User: The target is a P-II family nitrogen regulator from Eubacteriales.

Target sequence: MKDTKYELLIVIANQGYSGLIMDAARSENAGGGTVIHAKGTGMERAEQFLGVSLAAEKEMVLIVIKREDKNRIMRAIMDQAGTASKARSVILSLPVTSTAGLRLLEDEEPEAGIEE

Starting antibody Fv: VH: QVQLTESGPGLVAPSQSLSITCTVSGFSLSSSAVHWVRQPPGKGLEWLVVIYNPGDTDYNSALKSRLSISKDNSKSQVFLKMNSLQTDDTAMYYCARLDSKGYWGQGTTLTVSS VL: DIELTQSPATLSVTPGDSVSLSCRASQSVSDSLHWYQQKSHESPRLLIKYASESMSGIPSRFSGSGSGTDFTLSINSVETEDFGMYFCQQRGQYPYTFGGGTKLEIK

The predicted pose of the binder on its target:
Amino acid sequence: MKDTKYELLIVIANQGYSGLIMDAARSENAGGGTVIHAKGTGMERAEQFLGVSLAAEKEMVLIVIKREDKNRIMRAIMDQAGTASKARSVILSLPVTSTAGLRLLEDEEPEAGIEE
Amino acid sequence: QVQLTESGPGLVAPSQSLSITCTVSGFSLSSSAVHWVRQPPGKGLEWLVVIYNPGDTDYNSALKSRLSISKDNSKSQVFLKMNSLQTDDTAMYYCARLDSKGYWGQGTTLTVSS
Amino acid sequence: DIELTQSPATLSVTPGDSVSLSCRASQSVSDSLHWYQQKSHESPRLLIKYASESMSGIPSRFSGSGSGTDFTLSINSVETEDFGMYFCQQRGQYPYTFGGGTKLEIK
Repeated sequence: MKDTKYELLIVIANQGYSGLIMDAARSENAGGGTVIHAKGTGMERAEQFLGVSLAAEKEMVLIVIKREDKNRIMRAIMDQAGTASKARSVILSLPVTSTAGLRLLEDEEPEAGIEE
Repeated sequence: QVQLTESGPGLVAPSQSLSITCTVSGFSLSSSAVHWVRQPPGKGLEWLVVIYNPGDTDYNSALKSRLSISKDNSKSQVFLKMNSLQTDDTAMYYCARLDSKGYWGQGTTLTVSS
Repeated sequence: DIELTQSPATLSVTPGDSVSLSCRASQSVSDSLHWYQQKSHESPRLLIKYASESMSGIPSRFSGSGSGTDFTLSINSVETEDFGMYFCQQRGQYPYTFGGGTKLEIK
């Protein structure tokens, strides 16, 4: 399986905060993302303490990023929309093993190391 | 260049209200929260409030009844209002990004005195 | 609210000494503990973010460590420009809180 230079960020947050999440990510040179409407059951820490199931309205934001930018972008999202905020974002990252149709991040990097 | 600049009245009488403006440049208020922090003379730092998109706020609960915050993204300005001022509200008031970039304004002094 | 207790309140040292400043949180803040330097009549300056990540342009003699509740800022071979106040801050939950500070002063 081929190792790409990309990571997939999966950001799960309360409904209404995908704009904040994307603005924060773009401030660190992320490209676009995809927003999926979702419902959470047990996604908030308070639910475990209170002993009730919360069917909360959530958004899942999928953002493909360069691996080299991962820490910076994750920090930006959590700084603006993290667990202290009403967005209550949680981020997972996954390595992207293959891509097809992906081109935006490559076009902005001049590939200077390739020209040897 | 990122910059935050506070402007306020300087001297205010007790029981009056404070209005302070933070003007920002070099970044968008849509992508970064702005916080207010105060520091009484010779003392430590006290966090007051944050405003972030889409227009949410979180207040220090000890001061929430007296504080309000708003912003105008198109003017790049954040507005802090504090009511019912007392002499112990005398402090330096900062607007800041409390994030990985770590930008602070120079602060504006508020003195509450008869 | 999460209380941050800094110790000692004052450190009197000679340039060239190495020191450690302590910050203890009343409950876990994970790695969301940040260190500031404040010189007289200046705004706070972020030195270390997330317990151990140095800000760009911070001299290598500054380092941070810890996680959870116990955090340390270390300064190896203090220089004259390092004298001033040092504050820790947590960003794990609102209200954000600051420690009471440690004053680093010349002996």

All structures and outcomes here are model predictions, with no binding measurements behind them.

The first step is Y to K at position 50 of VL, numbering each chain sequentially. The tyrosine packs against target R75 and hydrogen-bonds to target D79. What happens?

Advisor: Predicted binding is much weaker, and the mutation is dropped. The model cannot place the complex confidently, so new contacts are unknown. Losing the ring and putting a positive charge beside R75 may both matter.

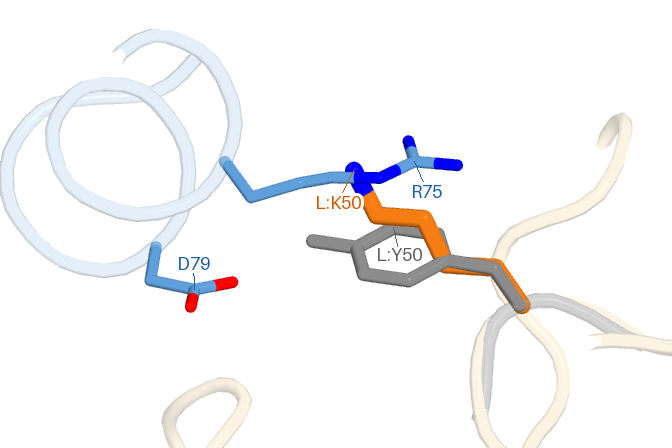
VL Y to K at position 50, laid onto the earlier pose near target R75 and D79, with the old side chain gray, the new one orange and target residues blue. In every panel, a dashed line is a polar contact in that particular model; a bond that most other predictions lack is treated as absent in the text.

User: What about A to K at position 33 of VH with Y to N at position 50 of VL? The alanine has a backbone hydrogen bond to target Q80, and the tyrosine meets target R75 and D79.

Advisor: The pair is predicted to be severely damaging, so the starting design remains the baseline. Again there is no reliable pose. Lysine may crowd the interface and asparagine may cover R75 poorly, but their effects cannot be separated.

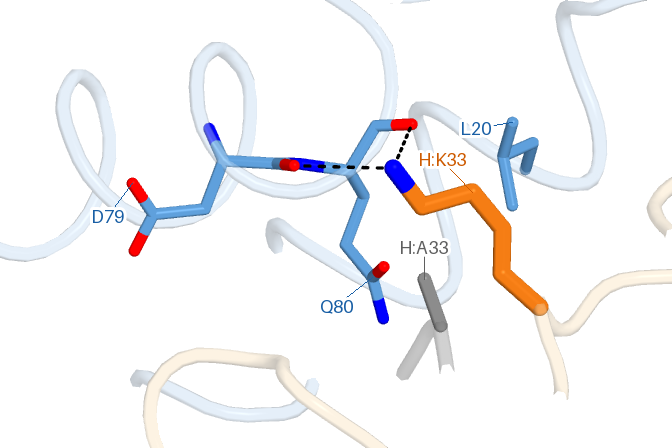
VH A to K at position 33, with target L20, D79 and Q80.

User: And Y to L at position 50 of VL, replacing that same tyrosine?

Advisor: This is a poorer predicted binder and is set aside. Leucine packs against target R75 and D79 but cannot hydrogen-bond through its side chain. The pose shifts, gaining contacts around target G16, Y17 and K86 while losing others at D23, D79 and Q80. Greasy bulk alone seems insufficient here.

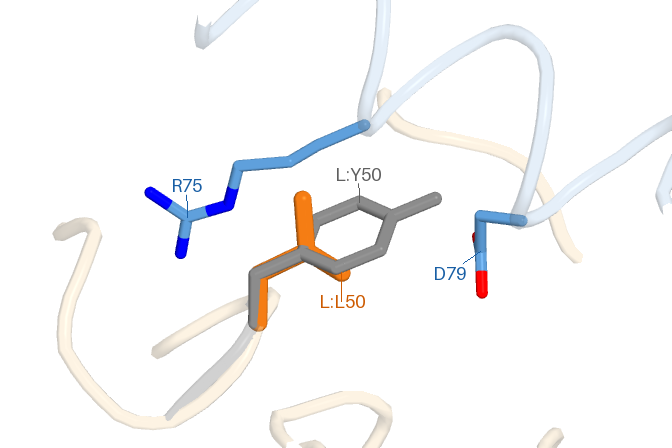
VL Y to L at position 50, with target R75 and D79 and the old binder laid onto the new pose.

User: Next is Y to F at position 96 of VL, which only grazes target A84.

Advisor: That is predicted to be beneficial and becomes the baseline. Phenylalanine still just brushes A84, while VL Y94 gains packing against target S85. Removing the hydroxyl may let the loop settle, though the contacts explain little.

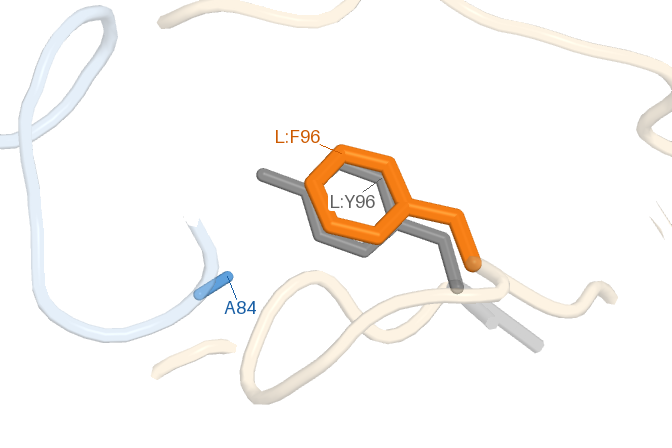
VL Y to F at position 96, with target A84.

User: Now take P to V at position 54 of VH and Y to H at position 50 of VL. The proline rests on target Y17, and the tyrosine still meets target R75 and D79.

Advisor: Predicted binding is stronger, and both mutations carry forward. Valine packs on target G16 as well as Y17, and histidine lies against R75 and D79. As the pose shifts, VH Y52 gains packing on target Y17 and K86. VH S32 takes over from VH S30 and S31 at target D23, and VH A33 loses its bond to target Q80.

Unlike the other replacements at VL 50, histidine keeps a ring with polar atoms, which may suit that charged patch. Neither mutation can be credited alone.

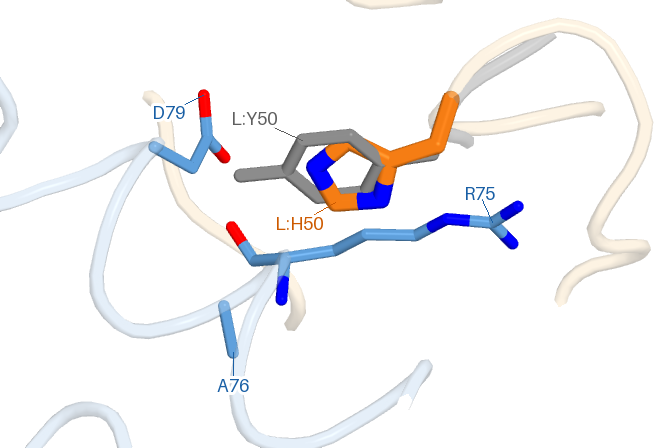
VL Y to H at position 50, with target R75, A76 and D79 and the old binder laid onto the new pose.

User: How does R to K at position 97 of VH fare? The arginine forms a salt bridge with target D23.

Advisor: It gives a better predicted binder, the new baseline. Lysine keeps the bridge, and VH D99 gains packing against target S27. The slimmer charged group may let the loop fit more closely.

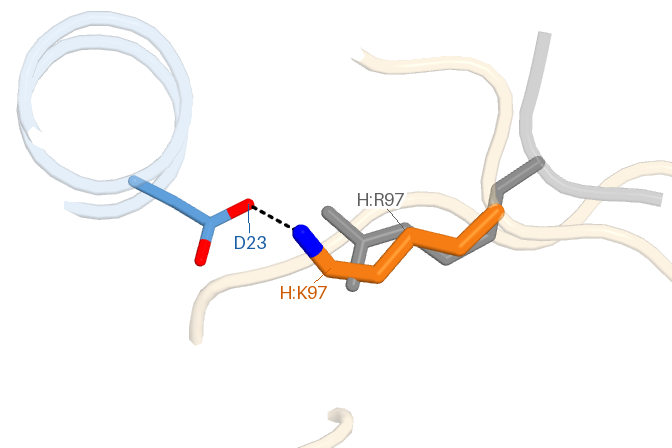
VH R to K at position 97, with target D23.

User: Consider two VL mutations, E to T at position 53 and Q to E at position 93. The glutamate pairs with target R75 but lies near target E28, and the glutamine skims target A84.

Advisor: Together they are predicted to be neutral, so the baseline stands. Threonine makes no lasting contact, and VL E93 still only skims A84. Losing the salt bridge may be offset by relieving repulsion from E28.

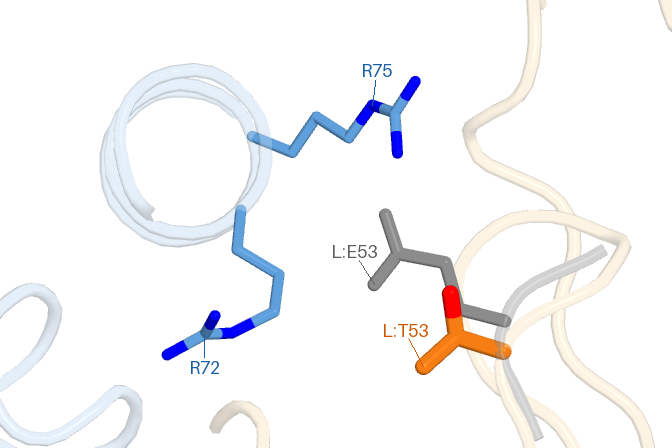
VL E to T at position 53, with target R72 and R75.

User: What of T to S at position 57 of VH, which has a backbone hydrogen bond to target K86?

Advisor: It is predicted to be tolerated, without displacing the baseline. Serine hardly reaches K86 and VH D56 loses packing on target Y17, while VL E53 gains packing on target R72. These changes may balance.

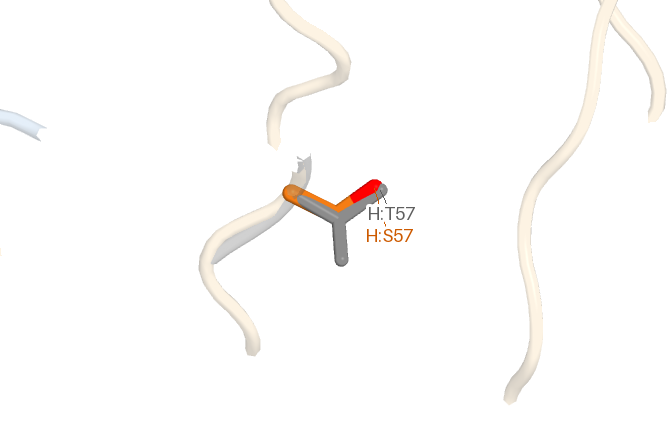
VH T to S at position 57, with no target residue close enough to draw.

User: Try Y to N at position 94 of VL, where the ring lies against target S85.

Advisor: Predicted binding is about the same, and tyrosine stays. Asparagine hydrogen-bonds to the backbone of target A84, perhaps compensating for the lost packing.

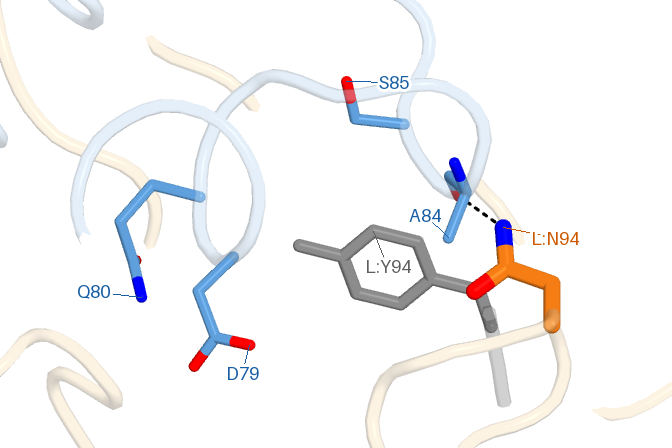
VL Y to N at position 94, with target D79, Q80, A84 and S85.

User: And H to S at position 35 of VH, which lightly touches target Q80?

Advisor: The mutation is predicted to be neutral and is not kept. Serine has no stable target contact, and VL E53 again picks up target R72. The histidine probably contributes little directly.

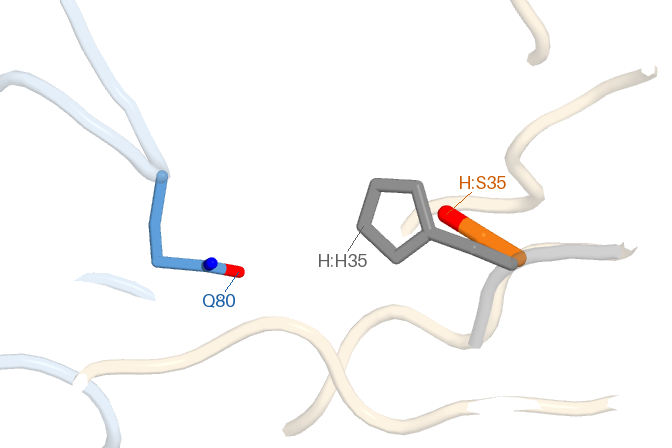
VH H to S at position 35, with target Q80.

User: What does Y to H at position 94 of VL do to the packing on target S85?

Advisor: It is expected neither to help nor to hurt, leaving the baseline in place. Histidine preserves that packing, so a smaller ring seems sufficient. The contact between VL E53 and target R72 recurs.

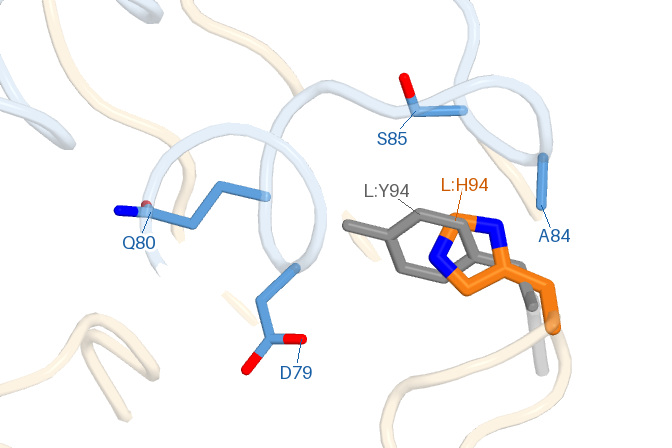
VL Y to H at position 94, with target D79, Q80, A84 and S85.

User: This step changes VH twice, Y to N at position 52 and D to R at position 56. The tyrosine packs on target Y17, L20, S85 and K86 and hydrogen-bonds to the K86 backbone. The aspartate touches Y17 and K86 and hydrogen-bonds to Y17.

Advisor: The result is a far poorer predicted binder and is discarded. Asparagine offers only a hydrogen bond to Y17, and arginine only packs on K86. Likely causes are the loss of a ring that spans the site and a positive charge beside K86, in unknown proportions.

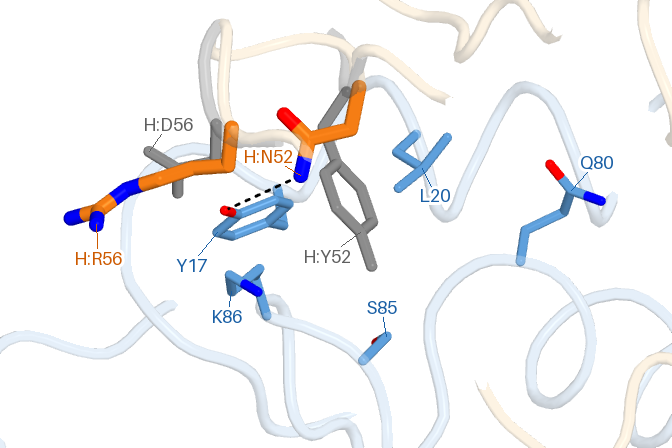
VH Y to N at position 52 and D to R at position 56, with target Y17, L20, Q80, S85 and K86.

User: How about V to I at position 54 and D to N at position 99, both in VH? The valine covers target G16 and Y17, and the aspartate rests on target S27, close to the like charge of D23.

Advisor: Predicted binding is essentially unchanged, so neither is adopted. Isoleucine keeps valine's contacts, asparagine packs on target S27 and Q80, and VL E53 reaches target R72. Removing the charge brings no evident gain in this pairing.

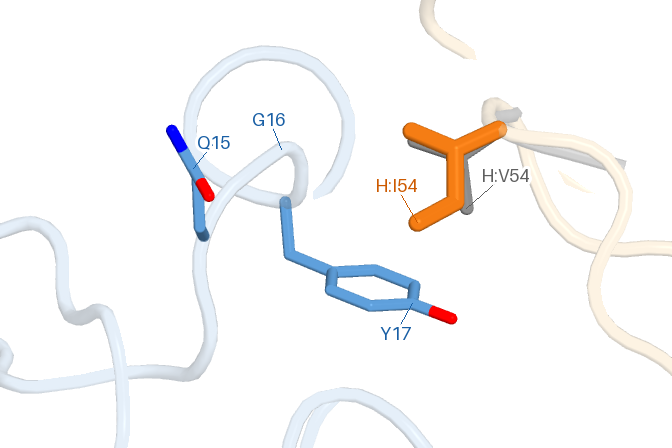
VH V to I at position 54, with target Q15, G16 and Y17.

User: Then S to E at position 31 of VH, which sits against target G19?

Advisor: That is predicted to be tolerated, and the baseline holds. The residue makes a backbone-to-backbone hydrogen bond with target L20, and VL E53 again touches target R72. The new carboxylate appears to add little.

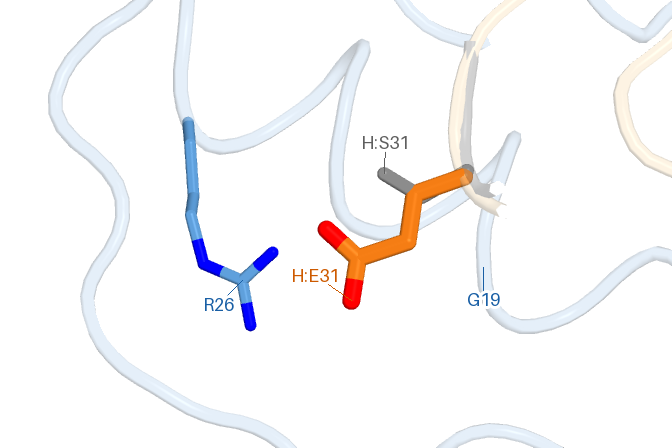
VH S to E at position 31, with target G19 and R26.

User: Take A to S at position 33 of VH with D to L at position 31 of VL. The alanine brushes target L20 and Q80, and the aspartate forms a salt bridge with target R75.

Advisor: The combination is predicted to be neutral and goes no further. Serine hydrogen-bonds to Q80, leucine scarcely reaches R75, and VL E53 adds packing on target R72. The gains may offset the lost bridge.

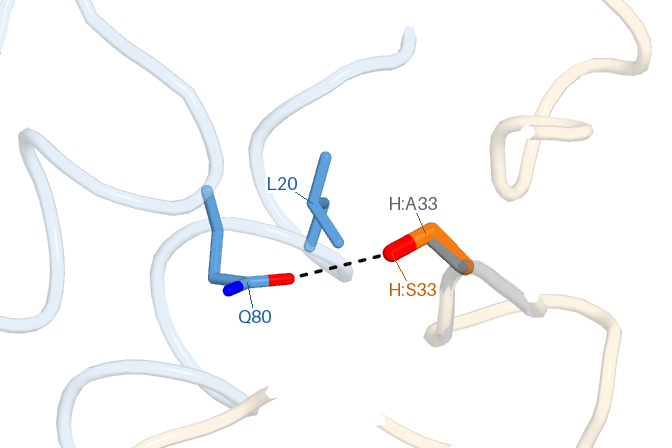
VH A to S at position 33, with target L20 and Q80.

User: What about Y to L at position 94 of VL, replacing the ring on target S85?

Advisor: Predicted binding stays about level, and tyrosine is retained. Leucine merely grazes target A84. With asparagine and histidine also tolerated, the position seems undemanding.

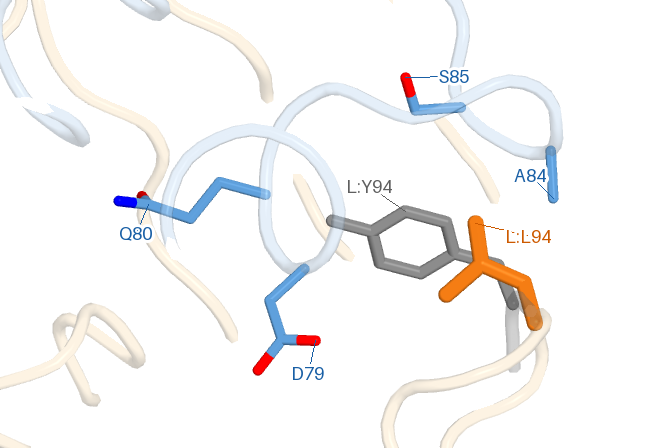
VL Y to L at position 94, with target D79, Q80, A84 and S85.

User: Next is S to D at position 100 of VH with D to Y at position 31 of VL. The serine packs on and hydrogen-bonds to target E28, and the aspartate pairs with target R75.

Advisor: These are predicted to be neutral together, and the baseline is unchanged. VH D100 makes a backbone hydrogen bond to target S27 and packs on S27, E28 and A76, but sits near the negative charges of E28 and D79. Tyrosine packs on R75, VL E53 gains target R72, and VL H50 loses packing on D79. Added contact and repulsion may cancel.

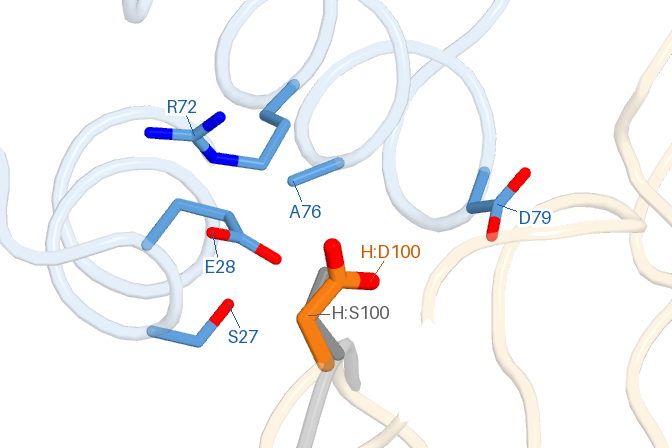
VH S to D at position 100, with target S27, E28, R72, A76 and D79.

User: Which design is best overall, and what does this target want?

Advisor: The baseline from step six is a far better predicted binder than the start. It carries V54 and K97 in VH, and H50 and F96 in VL.

Final sequences: VH: QVQLTESGPGLVAPSQSLSITCTVSGFSLSSSAVHWVRQPPGKGLEWLVVIYNVGDTDYNSALKSRLSISKDNSKSQVFLKMNSLQTDDTAMYYCAKLDSKGYWGQGTTLTVSS VL: DIELTQSPATLSVTPGDSVSLSCRASQSVSDSLHWYQQKSHESPRLLIKHASESMSGIPSRFSGSGSGTDFTLSINSVETEDFGMYFCQQRGQYPFTFGGGTKLEIK

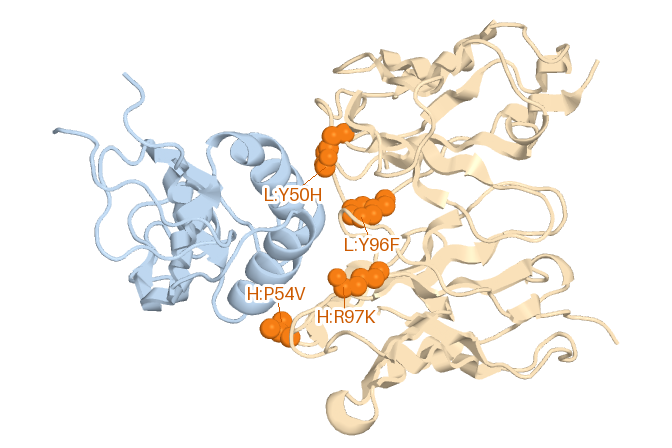
The whole final complex, with the target pale blue, the binder pale orange and side chains that differ from the start as orange spheres.

The predictions favor an aromatic ring at VH 52 across target Y17, L20, S85 and K86. Beside it are a branched hydrophobic residue at VH 54, on target G16 and Y17, and aspartates at VH 56 and 58 near K86. At target D23, they favor lysine over arginine at VH 97.

Against target R75 and D79, they favor a polar ring at VL 50, with VL S32, H34 and R91 also bonding to D79 in the final model. Phenylalanine is preferred to tyrosine at VL 96. VL 94 accepts varied side chains, and the salt bridges from VL 31 and 53 to R75 each appear replaceable in the pairings tried.

The predictions argue against lysine or leucine at VL 50, against combining lysine at VH 33 with asparagine at VL 50, and against combining asparagine at VH 52 with arginine at VH 56.